The target is the preprotein translocase subunit YajC from Verrucomicrobiae: MKTLQLILLVTAITLSAHADTLTPVKDSTQAAMLETQSGKQVELMLKSGQSIGGKVTFVGDNIVHLAALTGKEMYEATVSISDISAVVVRTAK

The starting binder is an antibody Fv: VH: EVKLQESGPSLVKPSQTLSLTCSVTGDSVSYGVWSWIRQFPGNRLEYMGFVGRSGLTQYNPSLKSRISITRDTSKNQYYLDLNSVTTEDTAVYYCANLVNFYWGQGTTVTVSS VL: DIELTQSPATLSVTPGNSVSISCRASQSLLSFTGVQSLFWYQQKSHESPRLLIKYASFLQSGIPSRFSGSGSGTDFTLSINSVETEDLAVYFCQQDADDPYTFGGGTKLEIK

The two are predicted to dock like this:
Amino acid sequence: MKTLQLILLVTAITLSAHADTLTPVKDSTQAAMLETQSGKQVELMLKSGQSIGGKVTFVGDNIVHLAALTGKEMYEATVSISDISAVVVRTAK
Amino acid sequence: EVKLQESGPSLVKPSQTLSLTCSVTGDSVSYGVWSWIRQFPGNRLEYMGFVGRSGLTQYNPSLKSRISITRDTSKNQYYLDLNSVTTEDTAVYYCANLVNFYWGQGTTVTVSS
Amino acid sequence: DIELTQSPATLSVTPGNSVSISCRASQSLLSFTGVQSLFWYQQKSHESPRLLIKYASFLQSGIPSRFSGSGSGTDFTLSINSVETEDLAVYFCQQDADDPYTFGGGTKLEIK
Repeated sequence: MKTLQLILLVTAITLSAHADTLTPVKDSTQAAMLETQSGKQVELMLKSGQSIGGKVTFVGDNIVHLAALTGKEMYEATVSISDISAVVVRTAK
Repeated sequence: EVKLQESGPSLVKPSQTLSLTCSVTGDSVSYGVWSWIRQFPGNRLEYMGFVGRSGLTQYNPSLKSRISITRDTSKNQYYLDLNSVTTEDTAVYYCANLVNFYWGQGTTVTVSS
Repeated sequence: DIELTQSPATLSVTPGNSVSISCRASQSLLSFTGVQSLFWYQQKSHESPRLLIKYASFLQSGIPSRFSGSGSGTDFTLSINSVETEDLAVYFCQQDADDPYTFGGGTKLEIK
């Protein structure tokens, strides 16, 4: 029982709302990092060298769905998670 | 069509825990961001927090240790527990998804002796 | 928290006239990706909020074109052209630029 309490505490700490920072752990995946940004604007740097900005609306096992794209606010995209080279977020002011 | 429906008691006594259920049809609570929002007498709206994929939660700091938002993916439901309520917690409680703009109908909860 | 200040608190209008509702944010709602993180809702008596405008200026599907949104940064406006009696409601702005999400205090539109 006490060890489960510690696990819950760690999870709560990693979900703190005070900063828009990425807080990876040993076994983090890009999908897990994207999930922490659900409902937030991110910029995705792709392996092609191109970037796409948008709001994270759904994170699947293989794709991420973005809405409100940069310069195309009424547009949506799906991005293959395996094609993402970096997830860029805004740090807290 | 996605529908969110709140259920739970309409009257709760001070110092008790307010527990509400949101039943979701047409979408899965296993993915996305599933929130609770309340509206006080006088119209003021307060975002309470969400539960997301993998059980990740984020809570309004004003509610800190009093709030718990959980989910049951097998029932496609998510829940609000608000501890140690006072008359100031009297409000209409909405389940909502502000990423996809889904709102429940709201349920009125009165905290009174 | 980002504070959203709406003005006026109450507005009375004769049907057919136009109105504007202001929402001012305590800090910029422009995301680093160039999106205005501001939304407008309509709430009629005994109903849940209904989305009107997303990302400051984009009309939600199914909303009459007499509704429009404008503004950027910290200053935003909801406009209702040729108000109809069904527009009797409270109107809220909402931001998702920073956690926690916050709402304006509301503007009550009354019909004369």

Binder residues are labelled heavy or light, and all others belong to the target. Numbering is sequential along each chain and follows no antibody scheme. The heavy chain meets the helix bearing Glu35 and Thr36 and the stretch from Thr57 to Asp61. The light chain covers the strand around Gln41, Lys55 and the loop carrying Glu73 and Met74. None of these binders has been made or tested, so all structures and outcomes are computed. Each candidate is compared with the reference, the best design so far.

Changing light leucine 30 to serine is a predicted regression from the reference. This CDR-L1 leucine has no stable target contact, and the variant cannot be placed reliably, so contacts do not explain the result. The leucine may help shape its loop, and it stays.

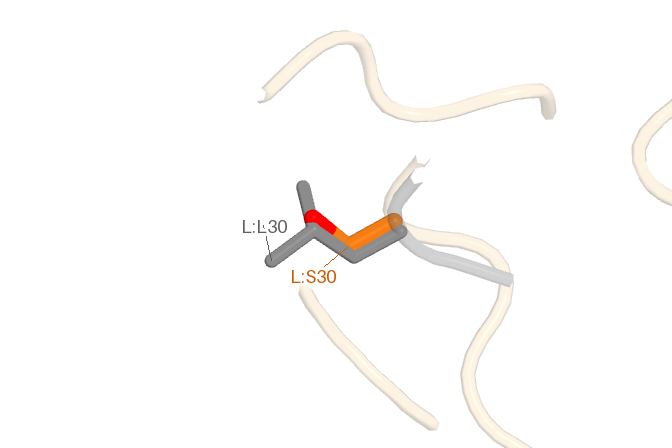
Light leucine 30 to serine is shown with the old side chain gray and the new one orange; target residues, blue in close-ups, are too distant to appear. These views use one predicted model apiece and draw its polar contacts as dashes; the discussion ignores those that don't recur across predictions.

For light threonine 33 to glutamate with light phenylalanine 58 to lysine, the prediction is a setback. Light Thr33 packs against Gln41, hydrogen-bonds to it and makes a backbone hydrogen bond to Thr70, while light Phe58 rests on Glu73 and Met74. The new contacts are uncertain. Either charged replacement could disturb this packing, and neither is kept.

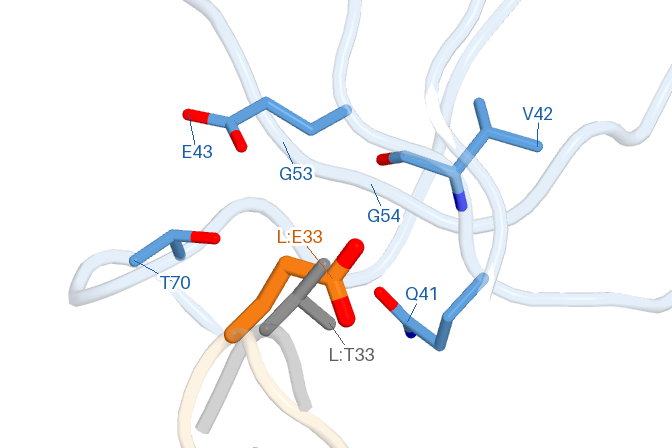
Light threonine 33 to glutamate is overlaid on the earlier pose, near Gln41, Glu43 and Thr70.

The sequence with light aspartate 99 changed to arginine is predicted to bind more tightly. In CDR-L3, the aspartate forms a salt bridge with Lys40 but lies near the like charge of Asp20. Arginine pairs with Asp20, hydrogen-bonds to the Ser38 backbone and packs against Lys40, although heavy Gln58 loses contact with Ala17. Turning repulsion into attraction probably explains the gain, and this candidate becomes the reference.

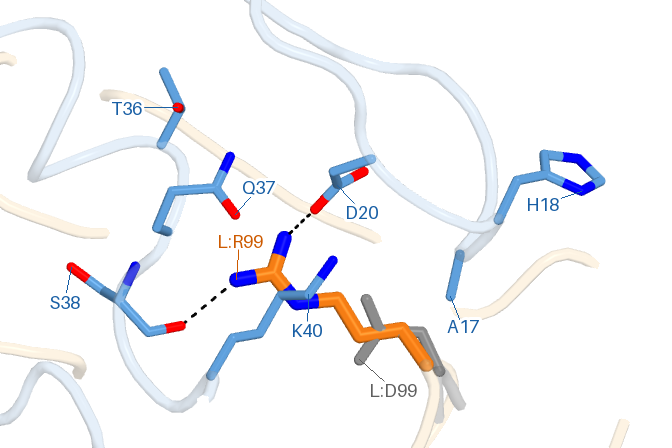
Light aspartate 99 to arginine is shown with Asp20, Ser38 and Lys40.

The computed effect of heavy glycine 52 to alanine with light phenylalanine 32 to serine is strongly unfavorable. Heavy Gly52 only grazes Glu35, whereas light Phe32 lies across Val42, Glu43, Val88, Val89 and Arg90. No dependable binding mode emerges, and the pair is dropped. Serine is probably too small and polar to cover that surface, though the alanine may also contribute.

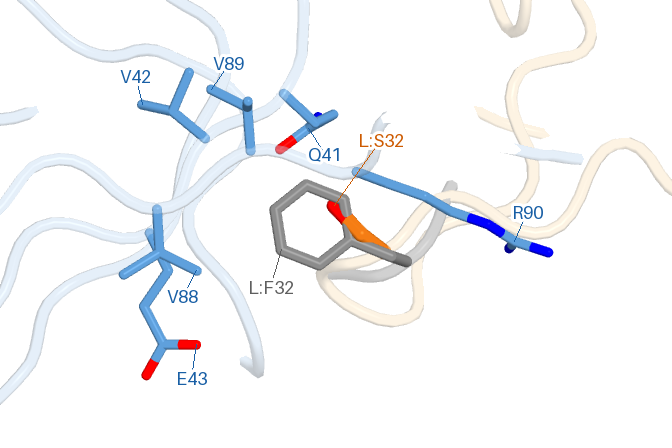
Light phenylalanine 32 to serine is shown with Val42, Glu43, Val88, Val89 and Arg90.

Light threonine 33 to tyrosine with light phenylalanine 39 to tyrosine gives a large predicted regression. In the reference, light Thr33 bonds to Gln41 and Thr70, and light Phe39 has marginal contact with Lys55. The variant's placement is unresolved. A ring may crowd the threonine's site, or the hydroxyl added at light position 39 may be poorly accommodated. The reference stands.

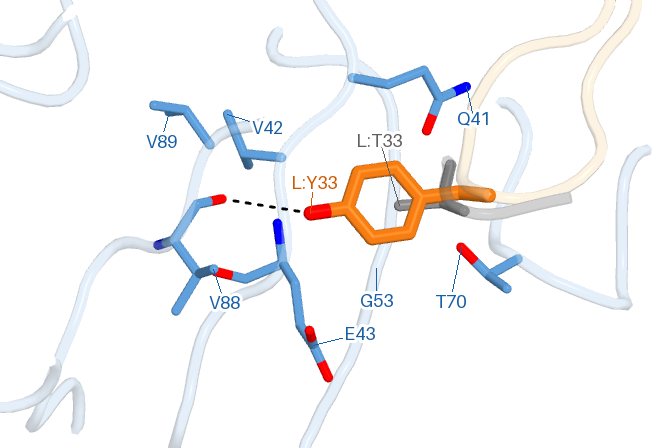
Light threonine 33 to tyrosine is shown with Gln41, Val42 and Thr70.

Light alanine 97 to aspartate with light tyrosine 101 to tryptophan amounts to a predicted improvement. The alanine has no lasting contact, while the aspartate forms a salt bridge with Arg90. The tyrosine's hydrogen bond to the Gly39 backbone gives way to tryptophan packing there, and heavy Ser54 loses a hydrogen bond to Glu35. The new charge pair and the broader ring could each help, and both CDR-L3 substitutions carry forward.

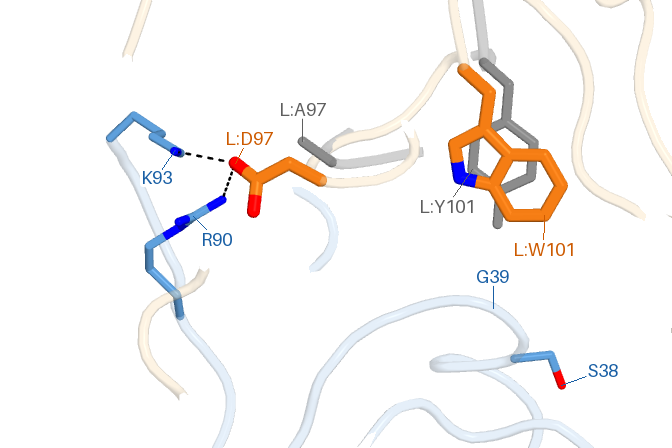
Light tyrosine 101 to tryptophan and light alanine 97 to aspartate are shown with Ser38, Gly39, Arg90 and Lys93.

The candidate carrying light valine 35 to threonine and light phenylalanine 58 to tyrosine is expected to bind more loosely. Valine packs against Gln41, Ala68 and Glu73, which threonine only brushes. Tyrosine preserves the ring contacts with Glu73 and Met74, and light Asp97 gains contact with Lys93. Each substitution adds a hydroxyl where nonpolar packing may be preferred, and neither is retained.

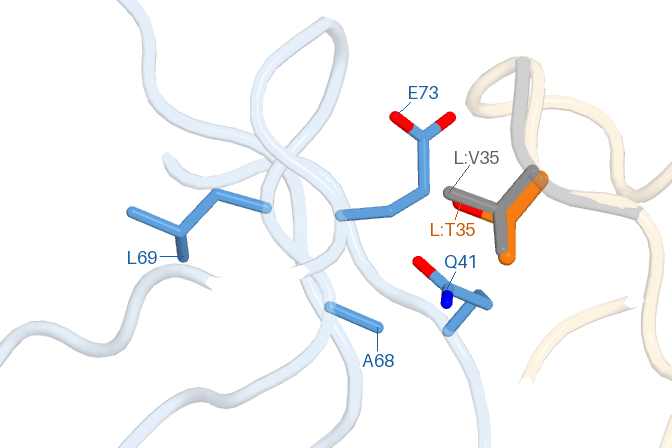
Light valine 35 to threonine is shown with Gln41, Ala68 and Glu73.

The modelled effect of heavy glycine 32 to alanine with heavy arginine 53 to lysine is roughly neutral. Alanine loses the glycine's faint contact with Phe58. Lysine keeps the Asp61 salt bridge and the backbone hydrogen bond to Glu35, but trades packing on Glu35 and a bond to the Val59 backbone for packing on Val59. Heavy Ser54 gains hydrogen bonds to Glu35. Either positive side chain appears to serve, and the reference is unchanged.

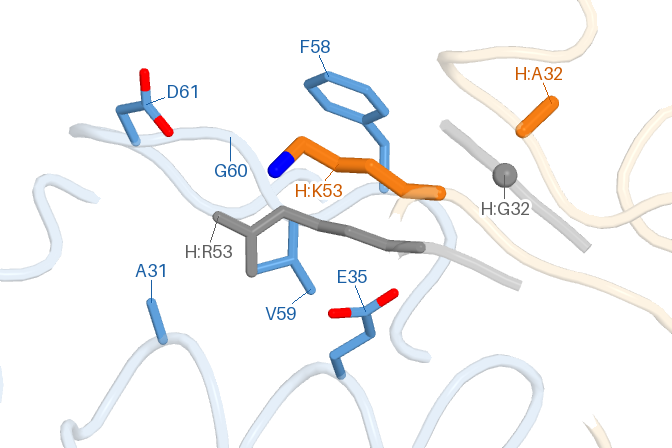
Heavy arginine 53 to lysine and heavy glycine 32 to alanine are shown with Glu35, Phe58, Val59 and Asp61.

Heavy leucine 56 to tyrosine with heavy glutamine 58 to asparagine is a predicted improvement on the reference. In CDR-H2, leucine lies against Leu15 and Glu35, while tyrosine covers Glu35 and Thr36 and hydrogen-bonds to the Thr36 backbone. The glancing contact of heavy position 58 shifts from Ser16 to Asp20, and light Arg99 regains its Asp20 salt bridge, absent in the reference. A ring that both packs and bonds plausibly suits this helix, although the two effects are not separated. Both substitutions are adopted.

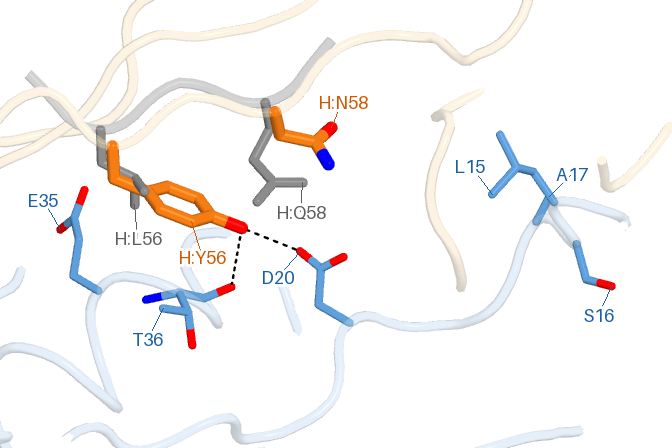
Heavy leucine 56 to tyrosine and heavy glutamine 58 to asparagine are shown with Leu15, Ser16, Asp20, Glu35 and Thr36.

For heavy tyrosine 56 to glutamate, the prediction is a major setback. The ring's packing and its bond to Thr36 disappear, leaving a negative charge beside Glu35. Heavy Tyr31 also loses its contacts with Gly60 and Asp61. Repulsion probably compounds the lost packing, and the tyrosine stays.

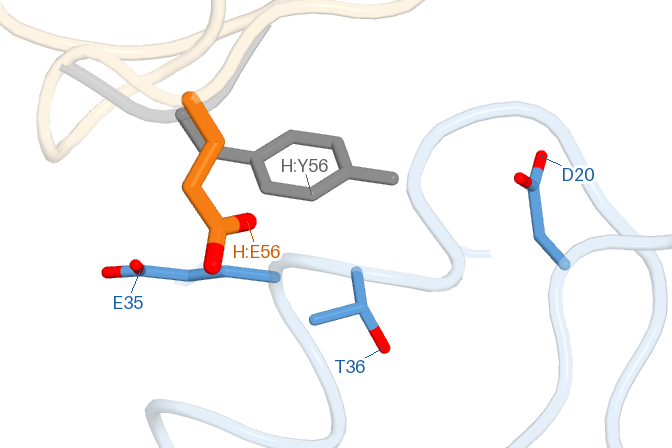
Heavy tyrosine 56 to glutamate is shown with Asp20, Glu35 and Thr36.

The sequence combining light phenylalanine 58 to asparagine and light aspartate 96 to tyrosine is predicted to bind far more loosely. It lacks both the ring that covers Glu73 and Met74 and the charge that pairs with Lys55. Its own contacts cannot be assigned with confidence. Either loss could be responsible, and the pair is discarded.

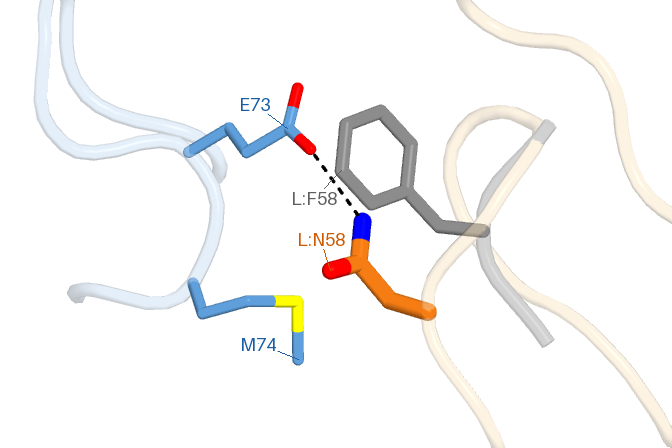
Light phenylalanine 58 to asparagine is shown with Glu73 and Met74.

The computed effect of heavy glycine 52 to phenylalanine with heavy tyrosine 56 to proline is unfavorable. Phenylalanine packs against Glu35 and Thr36, where glycine scarcely reaches Glu35, but proline keeps none of the tyrosine's contacts. Heavy Val33 and heavy Ser54 gain contacts with Ser38 and Glu35 respectively, while heavy Tyr31 loses its Asp61 bond and heavy Arg53 its Val59 packing. The relocated ring apparently does not compensate, and proline may also distort the loop. Neither is kept.

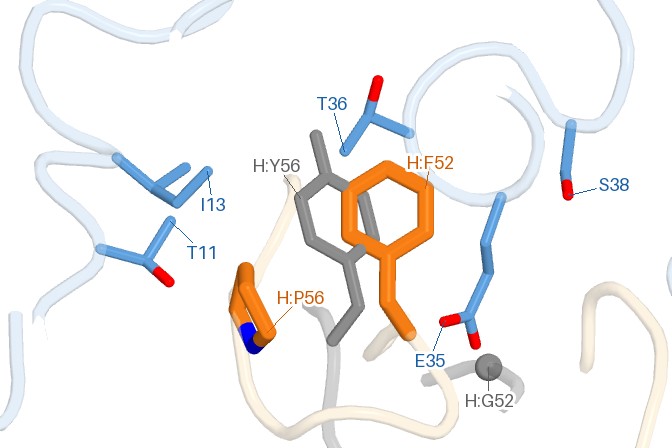
Heavy tyrosine 56 to proline and heavy glycine 52 to phenylalanine are shown near Glu35, Thr36 and Ser38, with the old binder overlaid on the new pose.

Light threonine 33 to isoleucine with light aspartate 97 to arginine is a steep predicted regression. Isoleucine lacks a hydroxyl to offer Gln41, and arginine reverses a charge that pairs with both Arg90 and Lys93 in the reference. A lost hydrogen bond and new repulsion are plausible causes, but the modelled complex is too uncertain to confirm either. The reference holds.

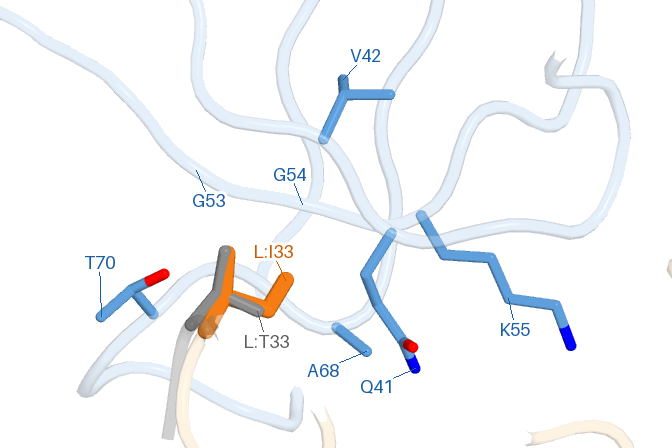
Light threonine 33 to isoleucine is shown with Gln41, Lys55 and Thr70.

Heavy tyrosine 56 to arginine with heavy valine 99 to glycine amounts to a large predicted setback. Arginine still packs against Thr36, but loses the backbone bond there and the packing on Glu35, with no salt bridge in return. Glycine removes the CDR-H3 contact with Thr57. Heavy Ser54 gains a bond to Glu35 as heavy Tyr31 loses one to Asp61. Reduced packing at both sites may account for the result, and the pair is rejected.

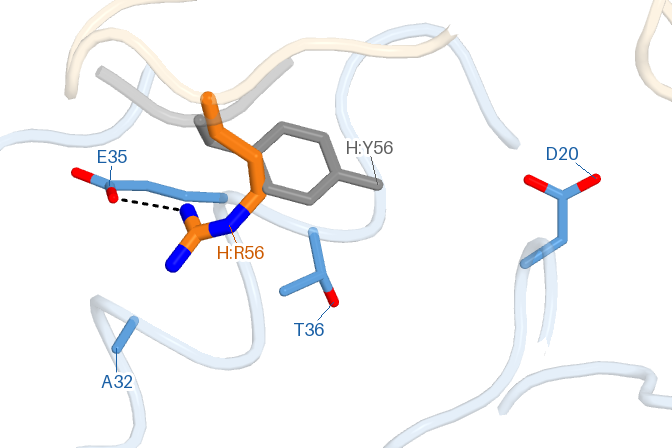
Heavy tyrosine 56 to arginine is shown with Ala32, Glu35 and Thr36.

The candidate with light leucine 29 to valine and light lysine 54 to leucine is expected to bind more tightly. Light position 29 only skims Lys93 with either residue. At light position 54, in the framework, leucine packs against Met74 as lysine does, and light Tyr55 now joins it. A less polar setting probably suits the methionine, though the valine may contribute. This candidate becomes the reference.

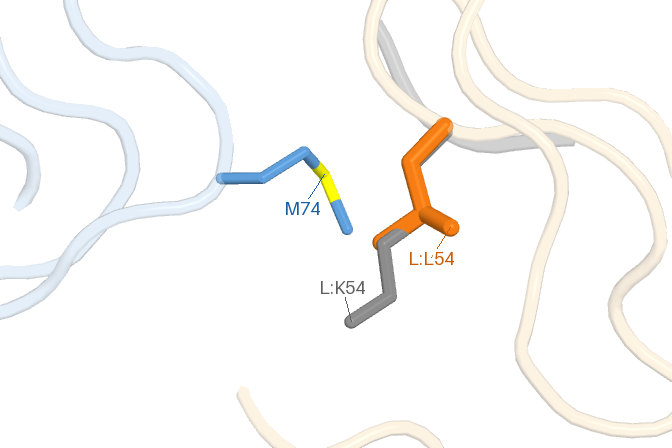
Light lysine 54 to leucine is shown with Met74.

The modelled effect of heavy valine 99 to asparagine with light phenylalanine 32 to tryptophan is unfavorable. Asparagine keeps the Thr57 packing and adds a bond to its backbone. Tryptophan covers much the same surface as phenylalanine, adding Val88 and exchanging packing on Gln41 for a bond to its backbone. Elsewhere, heavy Asn58 bonds to Asp20 and light Asp98 is no longer near that like charge, but hydrogen bonds from light Tyr55 to Lys55 and light Asp97 to Arg90 are lost. These mixed changes do not clearly explain the result, and neither substitution is retained.

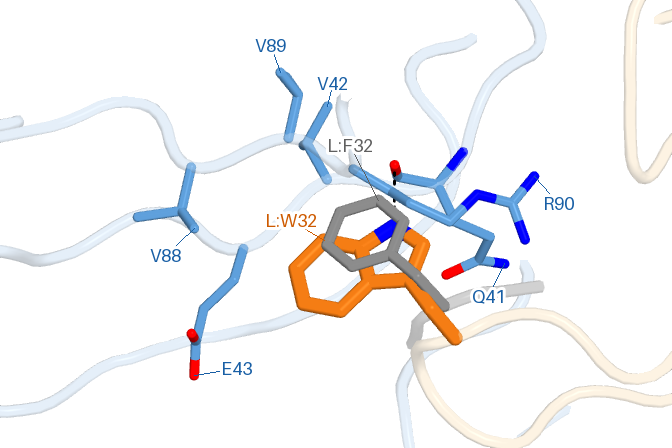
Light phenylalanine 32 to tryptophan is shown with Gln41, Val42, Val88, Val89 and Arg90.

Heavy tyrosine 56 to leucine with light arginine 99 to aspartate, restoring two starting residues, is a predicted regression. Leucine packs against Glu35 and Thr36 without the hydrogen bond. Aspartate bonds to and packs against His18, giving up the arginine's contacts with Asp20, Thr36, Ser38 and Lys40. Among other shifts, heavy Ser54 gains a bond to Glu35, while heavy Tyr31 and light Tyr55 lose theirs to Asp61 and Lys55. The outcome is consistent with the earlier gains involving these positions, and the reference stands.

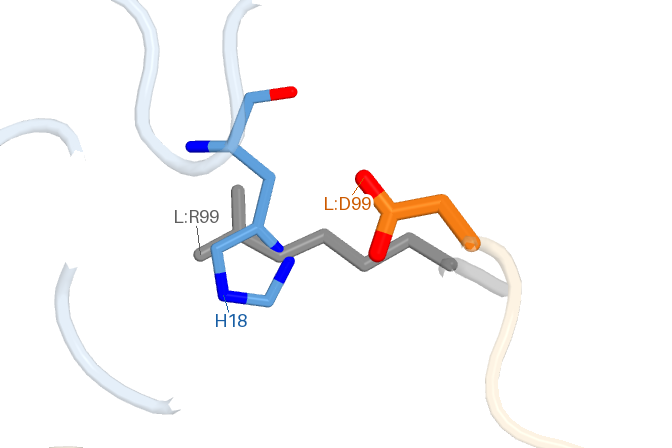
Light arginine 99 to aspartate is shown with His18, with the old binder overlaid on the new pose.

The best design overall carries heavy Tyr56 and Asn58 together with light Val29, Leu54, Asp97, Arg99 and Trp101. It is predicted to bind far better than the start, and its interface is modelled with confidence.

Its sequence is: VH: EVKLQESGPSLVKPSQTLSLTCSVTGDSVSYGVWSWIRQFPGNRLEYMGFVGRSGYTNYNPSLKSRISITRDTSKNQYYLDLNSVTTEDTAVYYCANLVNFYWGQGTTVTVSS VL: DIELTQSPATLSVTPGNSVSISCRASQSVLSFTGVQSLFWYQQKSHESPRLLILYASFLQSGIPSRFSGSGSGTDFTLSINSVETEDLAVYFCQQDDDRPWTFGGGTKLEIK

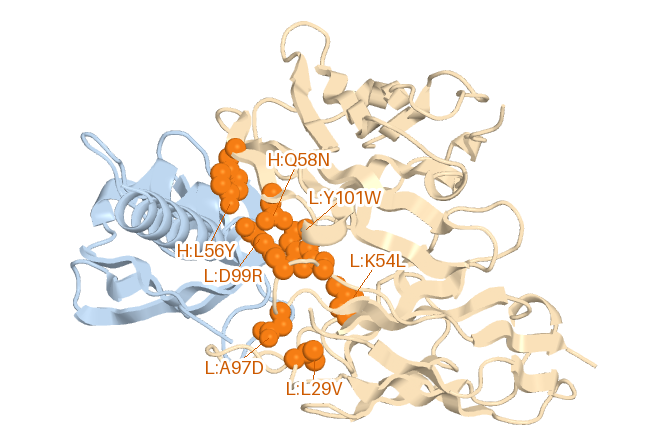
The whole final complex is shown with the target pale blue, the binder pale orange and the side chains that differ from the start as orange spheres.

The predictions favor a CDR-L3 whose charges complement the target: light Arg99 beside Asp20, light Asp97 beside Arg90 and Lys93, and light Asp96 beside Lys55. Of these, only the arginine is assessed on its own. On the heavy chain they favor a tyrosine at position 56, which packs on the helix and bonds to Thr36, and they accept arginine or lysine at position 53 opposite Asp61.

The remaining preferences rest mostly on paired substitutions and are less certain. They point to phenylalanine at light position 32 over Val42 and Val89, a small hydrogen-bonding threonine at light position 33, valines at light position 35 and heavy position 99, and tryptophan at light position 101 over Gly39. Around Met74, they favor the nonpolar and aromatic side chains of light Leu54, Tyr55 and Phe58. The predictions argue against placing an acid beside Glu35 or a base beside Arg90, enlarging light Thr33, and replacing hydrophobic residues with small or polar ones, even light Leu30, which has no stable contact with the target.